Q: The target is the bacterial addiction module toxin RelE: MHMKRLFWIGSSREDLKEFPDEVRNEMGHGLYLAQMGERHNHAKTLSGLGSAKIIEIRENDRSGTYRVVYSVEMEEFIFVLHAFQKKSKSGISTPKQDVNLIKRRLKEAESLYKELTRENNNEKKDQI

The starting minibinder is: MKVIYYKGSGRESFVYLFGGAPFSRPPSEFERIKREIAEKYPAAEFLEVDDPEEFERLIRELE

Predicted structure:
């Protein structure tokens, strides 16, 4: 497999659909690049979450700043964890409630990853 | 995997990989993107539509 599989966690897909059209299209392209093993020009690794594989794409619009956060697991999977507009009242950093949601959804993604890898192991002669 | 695309009348081309998010790029990049997808997924099925409303309808039906 050369292109990573992409999964949506929680309401991340519906939340992305609510973005302004130009932002939504640019985020979609960024997720395509992630599936191809690349990174959008406006992507950065999120620090403070304890993993270098948590990535945020940021796009500005007249209505505000939009962000999509995803994780890359074992170079096989993209898990879209959160899509949101940053309400700029608290500055540039990611708001605390969004950080907490990202952490919670990362745990959901890890559970899904384990389930997916267990199914793969059942299909293989145990290539570990 | 199905890839739906709409080559617009010179403004933008739209691409949707089933299960992902739709996106747009300048038409000049379209053939490169199509080749990149086909290289990584030789079994990909490309479905070209000529109508932006059909593009949106097909995406909704596949979701």
């Amino acid at each position: 497999m050369h292109m990573k599989r992409l999964f949506w966690i929680g309401s991340s897909r519906e939340d992305l659909k609510e973005f302004p059209d130009e932002v939504r299209n640019e985020m979609g392209h960024g997720l395509y690049l992630a599936q191809m093993g690349e990174r959008h020009n406006h992507a950065k690794t999120l620090s403070g979450l304890g993993s270098a594989k948590i990535i945020e794409i940021r796009e500005n619009d007249r209505s505000g700043t939009y962000r999509v956060v995803y994780s890359v697991e074992m170079e096989e999977f993209i898990f879209v964890l959160h899509a949101f507009q940053k309400k700029s009242k608290s500055g540039i950093s990611t708001p605390k409630q969004d950080v907490n949601l990202i952490k919670r959804r990362l745990k959901e993604a890890e559970s899904l990853y384990k389930e997916l890898t267990r199914e793969n192991n059942n299909e293989k002669k145990d290539q570990i | 995997m199905k890839v739906i695309y709409y080559k617009g009348s010179g403004r933008e081309s739209f691409v949707y990989l089933f299960g992902g998010a739709p996106f747009s790029r300048p038409p000049s990049e379209f053939e490169r993107i199509k080749r990149e997808i086909a290289e990584k997924y030789p079994a990909a099925e490309f479905l070209e539509v000529d109508d932006p409303e059909e593009f949106e309808r097909l995406i909704r039906e596949l979701e």

Where do they meet?

A: All structures and binding outcomes here are computed, not measured. The site on the target spans strand residues Leu6 and Trp8, a helical surface running from Arg13 to Met36, and nearby loops. Binder Phe23 lies against target Gly28, His29 and Tyr32, binder Leu17 against target Met3 and Tyr32, and binder Glu63 pairs with target Arg13 and Lys17.

Q: How does p.Gly19Asn/p.Lys40Gln alter the binder's interaction with the target?

A: The predicted interaction is diminished. Binder loop position 19 keeps its backbone hydrogen bond to target Trp8. Position 40, in the first helix, leaves target Met36 for His2 and Met3, hydrogen bonding to the Met3 backbone. Binder Ser24 gains a backbone bond to target Asn25, but binder Arg25 loses its salt bridge to target Glu26. Neither edit can be blamed alone.

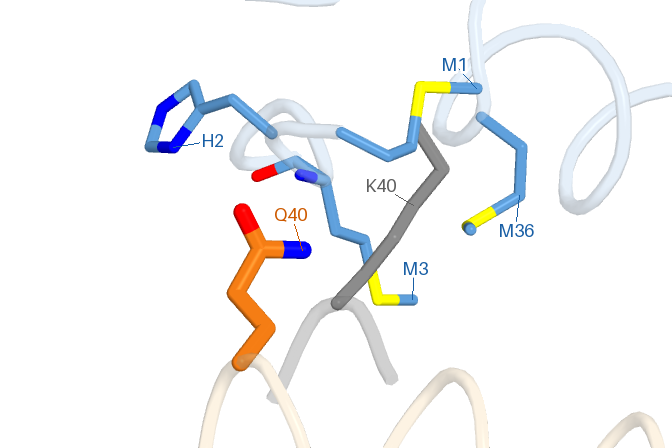
The p.Lys40Gln edit near target Met1, His2, Met3 and Met36, with the old side chain gray, the new one orange and target residues blue. Throughout, dashed lines are the polar contacts of just the one model drawn; the description keeps to bonds found in a majority of the models.

Q: Does p.Gly20Leu/p.Ser24His do anything to binding?

A: Yes, it greatly weakens predicted binding, and no reliable pose emerges. Binder Gly20, in the loop, only grazes target Leu6, Trp8 and Arg13, and Ser24, in the third strand, grazes target Asn25. The loop may need glycine's flexibility, though both positions gain bulk at once.

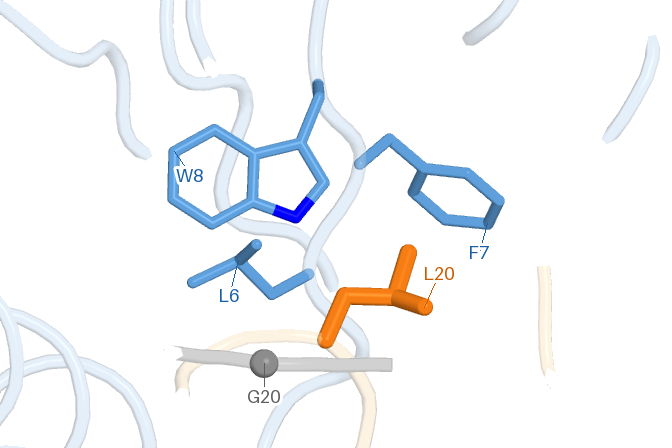
The p.Gly20Leu edit beside target Leu6, Phe7 and Trp8.

Q: Is p.Gly19Val/p.Ile33Phe a gain-of-affinity change?

A: No, predicted affinity falls sharply, and the binder's placement becomes uncertain. Valine's branched side chain could distort the backbone that binder Gly19 offers to target Trp8. The larger residue at helix position 33, where isoleucine just brushes target Tyr32, could also contribute.

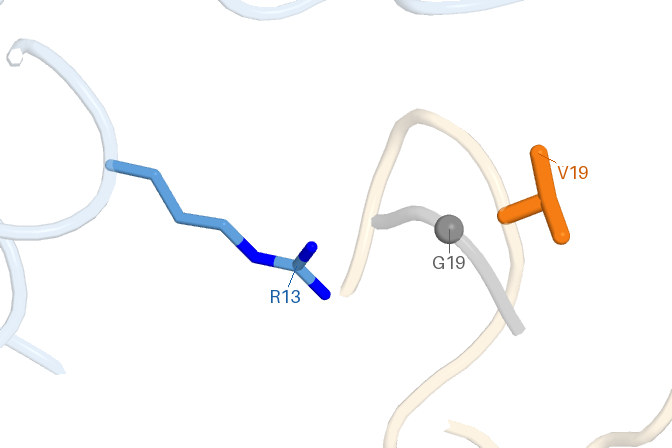
The p.Gly19Val edit near target Arg13, with the variant laid onto the earlier pose.

Q: Would the p.Arg25Gln/p.Lys40His variant lose grip on the target?

A: Yes, its modelled grip loosens greatly, with no dependable pose. In the incumbent, binder Arg25, in the third strand, pairs with target Glu26 and lies on His29, while binder Lys40 rests on target Met36. Both long, positive side chains are replaced, and either loss might matter.

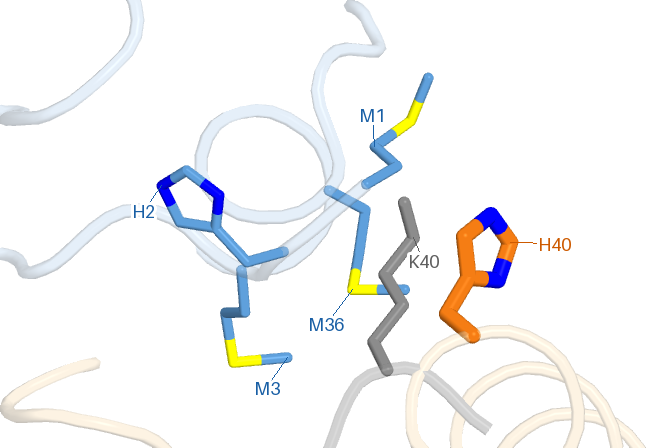
The p.Lys40His edit near target Met1, His2, Met3 and Met36.

Q: How does p.Ala21Ile alter the interaction?

A: The predicted interaction is enhanced, and this variant becomes the incumbent. In the binder's loop, alanine reaches only target Trp8, whereas isoleucine also meets Leu16, Arg24 and Gly28. It probably fills a largely hydrophobic hollow that a methyl group leaves partly empty. Binder Gly20 and Ser24 gain backbone hydrogen bonds to target Arg13 and Asn25 respectively, although binder Arg25 loses its salt bridge.

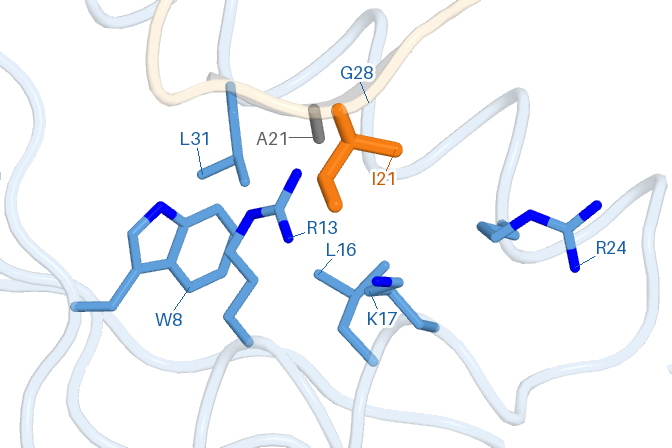
The p.Ala21Ile edit among target Trp8, Leu16, Arg24, Gly28 and their neighbors.

Q: Does p.Arg25Glu affect binding?

A: Yes, predicted binding is much weaker, and no trustworthy pose remains. Even without its salt bridge, binder Arg25 lies against target His29. Glutamate is shorter and would bring negative charge near target Glu26, so poorer packing and repulsion are both plausible.

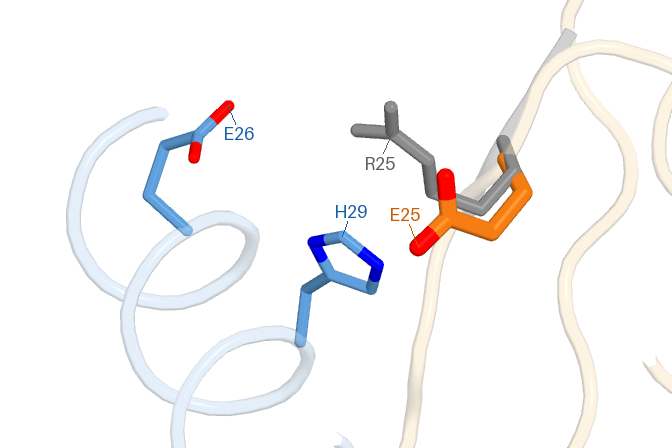
The p.Arg25Glu edit near target Glu26 and His29, with the variant laid onto the earlier pose.

Q: Is p.Ile21Tyr/p.Lys40Pro a gain in affinity?

A: No, computed affinity drops steeply. Binder Tyr21 keeps isoleucine's partners and adds target Arg13 and Lys17, but binder Gly20 loses its bond to Arg13. Binder Pro40 gives up lysine's packing on target Met3 and Met36 and merely skims Met1 and His2. The ring may crowd the hollow, or proline may disrupt the helix.

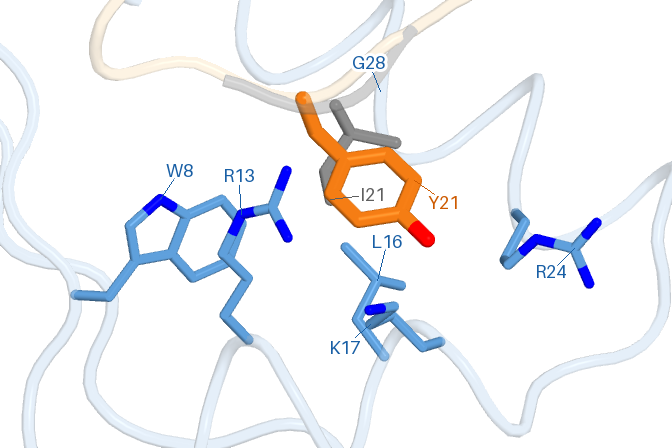
The p.Ile21Tyr edit among target Trp8, Arg13, Leu16, Lys17, Arg24 and Gly28.

Q: Would p.Arg25Ser loosen the grip?

A: Yes, the expected grip is far looser, and the pose is unresolved. Serine is uncharged, so repulsion cannot be the whole explanation at this position. Both serine and glutamate lack arginine's reach over target His29 and its positive charge near Glu26.

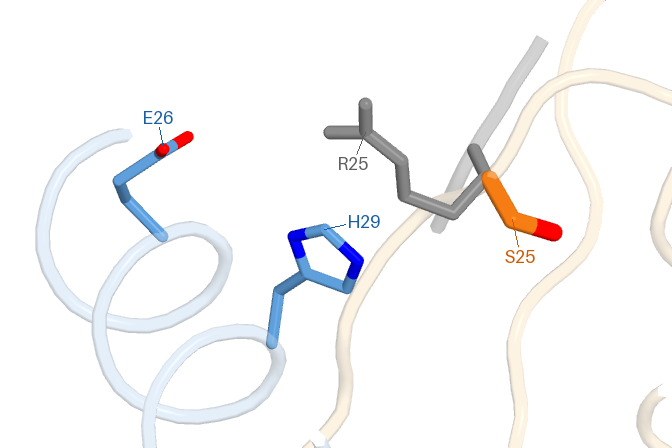
The p.Arg25Ser edit near target Glu26 and His29.

Q: What does p.Glu36Arg/p.Tyr41Glu do to the interaction?

A: The modelled interaction is enhanced, and both edits enter the incumbent. In the binder's first helix, Glu36 has only glancing contact with target Tyr32 and Met36, while arginine rests on Met36 and forms a salt bridge with Glu38. In the following loop, Glu41 keeps tyrosine's contact with target Met3, adds His2 and hydrogen bonds to the Met3 backbone. Both look helpful, but their shares cannot be separated.

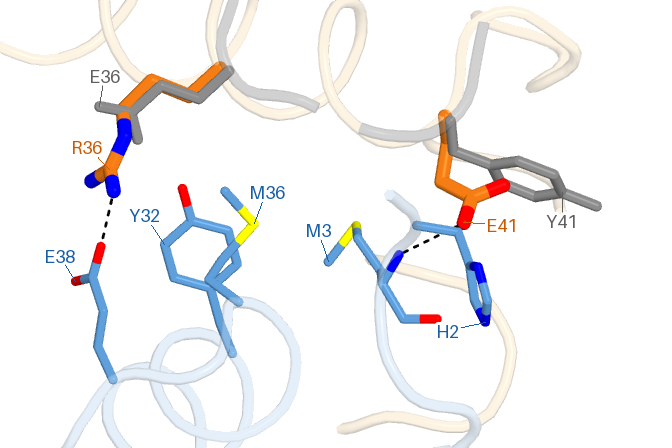
The p.Glu36Arg/p.Tyr41Glu edits with target His2, Met3, Tyr32, Met36 and Glu38.

Q: Does p.Ser24Arg/p.Glu56Asp change binding at all?

A: Yes, it weakens predicted binding. Binder Arg24 forms salt bridges with target Asp21 and Glu22 and keeps the backbone bond to Asn25, though serine's side-chain bond to Asn25 gives way to packing. Position 56, in the binder's second helix, has no lasting target contact either way. The contacts do not readily explain the decline.

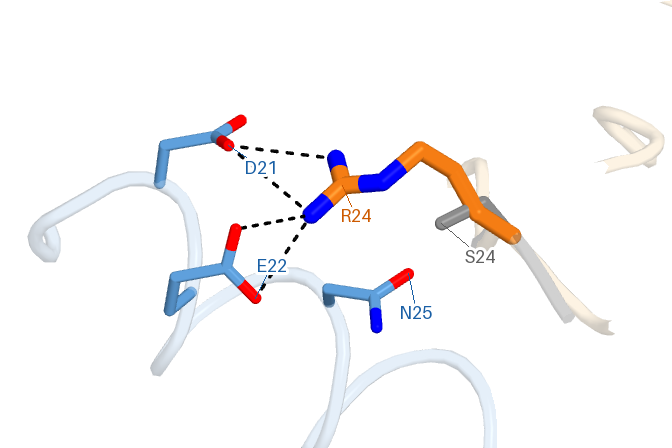
The p.Ser24Arg edit beside target Asp21, Glu22 and Asn25.

Q: Does p.Phe23Leu/p.Ile33Phe raise affinity?

A: No, it greatly reduces predicted affinity. Binder Phe23, in the third strand, covers target Asn25, Gly28, His29 and Tyr32, but leucine retains only Gly28. Binder Phe33 now leans on target Tyr32 and Ile21 reaches target Lys17, while Ser24 loses a bond to Asn25 and Glu63 its bridge to Lys17. A flat ring probably suits the opening over Gly28, although the leucine edit is not isolated.

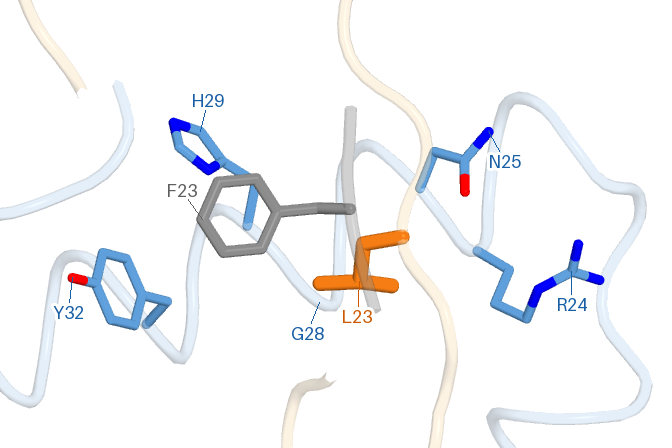
The p.Phe23Leu edit against target Arg24, Asn25, Gly28, His29 and Tyr32.

Q: Would the p.Gly20Ala/p.Ile21Ala variant lose grip?

A: Yes, its predicted grip loosens greatly, and it adopts a different pose. Binder position 20 trades its backbone bond to target Arg13 for a faint touch on Asp21, and position 21 loses all stable contact. The starting design sits at the site with Ala21, so losing glycine may add to the cost of emptying the hollow.

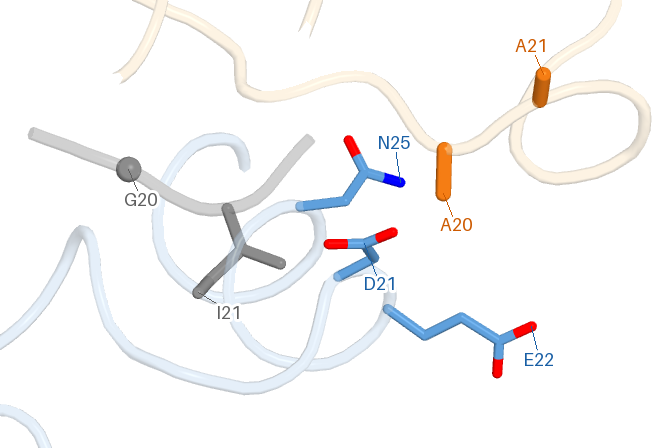
The p.Gly20Ala/p.Ile21Ala edits near target Asp21, Glu22 and Asn25, with the old binder laid onto the new pose.

Q: How does p.Phe23Trp/p.Arg25Pro alter the interaction?

A: The computed interaction is greatly diminished. Binder Trp23 keeps phenylalanine's partners, but Pro25 hardly reaches target Asn25 and loses arginine's contact with His29 and its intermittent bridge to Glu26. The pose shifts, moving binder Ile21 off target Trp8, Leu16 and Arg24 onto Leu6. Binder Arg11 and Phe18 pick up target Asp21 and Arg5. Proline is a likely cause, given the earlier results at position 25, but tryptophan is not cleared.

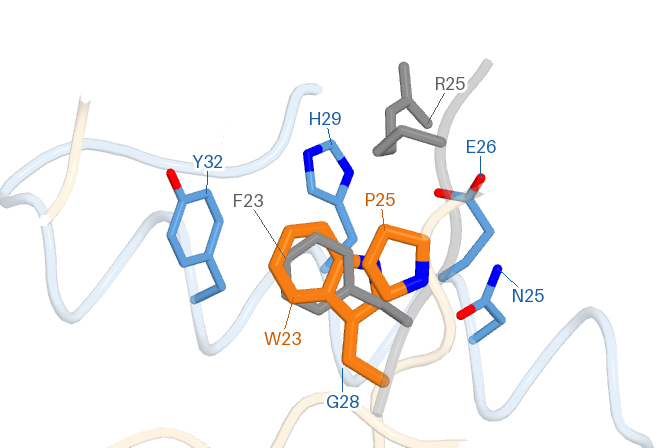
The p.Phe23Trp/p.Arg25Pro edits with target Asn25, Glu26, Gly28, His29 and Tyr32.

Q: Does p.Tyr5Gly/p.Pro52Lys do anything to binding?

A: Yes, it strengthens predicted binding, and both edits are carried forward. Neither binder position, in the first strand and second helix respectively, contacts the target consistently before or after, and binder Ser24 loses its backbone bond to target Asn25. The contacts leave the gain unexplained, though an effect on the binder's own fold is possible.

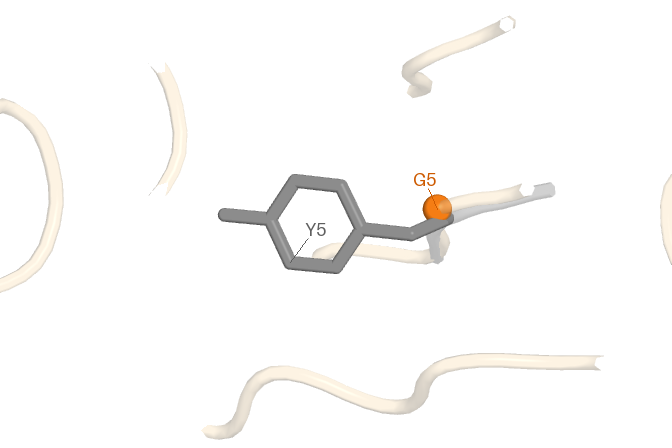
The p.Tyr5Gly edit, with no target residue close enough to be drawn.

Q: Is p.Tyr16Leu/p.Lys40Thr a gain-of-affinity change?

A: No, modelled affinity is much lower. Binder position 16, in the second strand, loses its light touch on target Arg13. Binder Thr40 keeps target Met36 and adds Met3, and Ser24 regains its backbone bond, but binder Ile37 and Glu41 respectively lose packing and a hydrogen bond with Met3. Threonine, which favors helices less than lysine does, may unsettle this corner, or the tyrosine may support the fold.

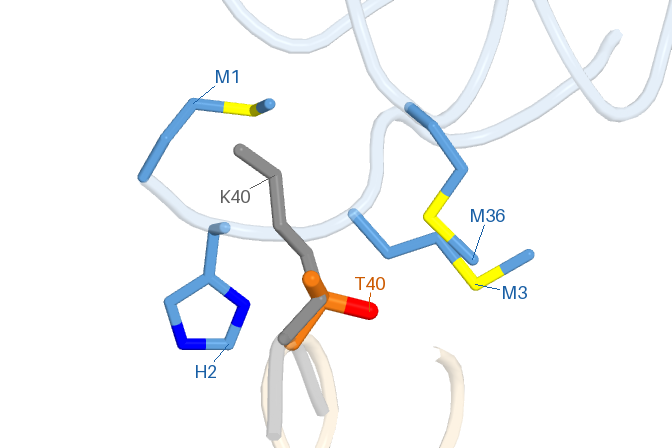
The p.Lys40Thr edit near target Met1, His2, Met3 and Met36.

Q: Would p.Ser24Arg alone loosen the grip?

A: No, the predicted grip stays about the same, so the incumbent keeps serine. Binder Arg24 again bridges to target Asp21 and Glu22, and replaces serine's side-chain bond to Asn25 with packing and a backbone bond. Exposed salt bridges often gain little over contact with water. The earlier paired step may have suffered from p.Glu56Asp, but the background has changed since.

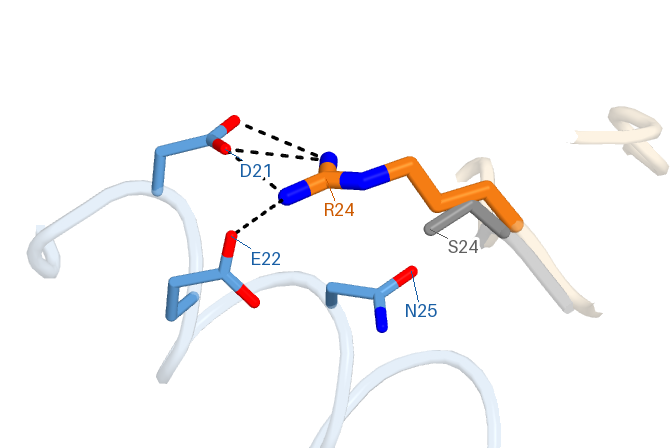
The p.Ser24Arg edit with target Asp21, Glu22 and Asn25.

Q: How does p.Lys2Ile alter the interaction?

A: It leaves the predicted interaction essentially unaltered and is not kept. Neither side chain at this position in the binder's first strand makes sustained contact with the target.

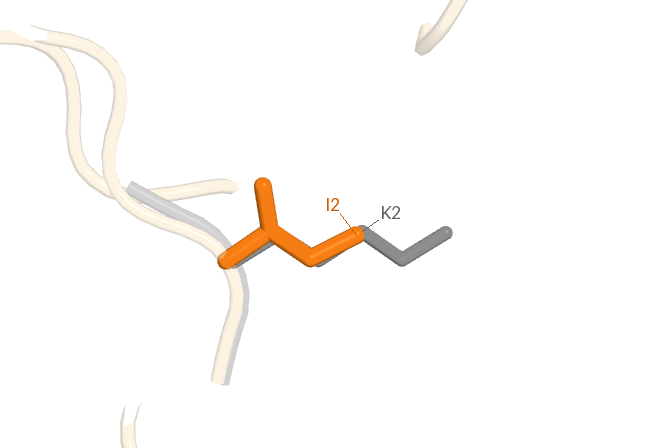
The p.Lys2Ile edit, with no target residue near enough to be drawn.

Q: Which design is best overall?

A: The incumbent carrying p.Tyr5Gly/p.Ala21Ile/p.Glu36Arg/p.Tyr41Glu/p.Pro52Lys is predicted to bind far better than the start, with a confidently modelled interface. Its sequence is: MKVIGYKGSGRESFVYLFGGIPFSRPPSEFERIKRRIAEKEPAAEFLEVDDKEEFERLIRELE

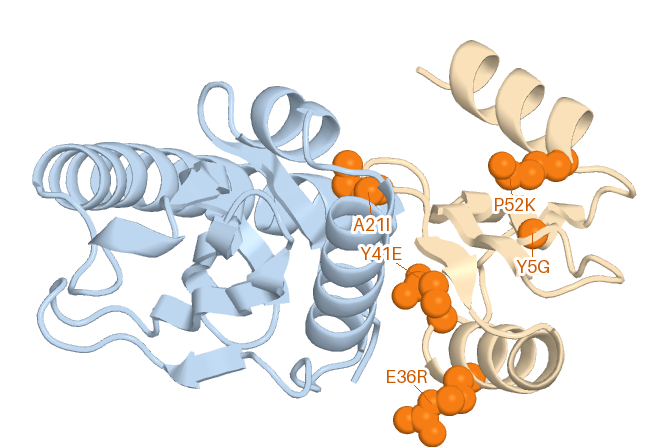
The final complex, with the target pale blue, the binder pale orange and side chains that differ from the start as orange spheres.

Q: What does this target want from a binder?

A: The predictions favor a branched hydrophobic residue at binder position 21, filling the hollow of target Trp8, Leu16, Arg24 and Gly28, and an arginine at 25, over target His29 and near Glu26. Single edits support both. Paired edits suggest keeping phenylalanine at 23 and glycines at 19 and 20, whose backbones bond to target Trp8 and Arg13.

Around that core, binder Leu17 and Ile37 cover target Met3 and Tyr32, and Lys40 rests on Met36. Binder Arg36 and Glu41 are favored together, reaching target Glu38 and the Met3 backbone, while binder Glu63 complements target Arg13 and Lys17.

The predictions argue against short or acidic residues at binder position 25 and, less certainly, against adding side chains to the loop glycines or replacing Lys40. Extra contacts are no guarantee, since the salt bridges from position 24 bring no predicted gain.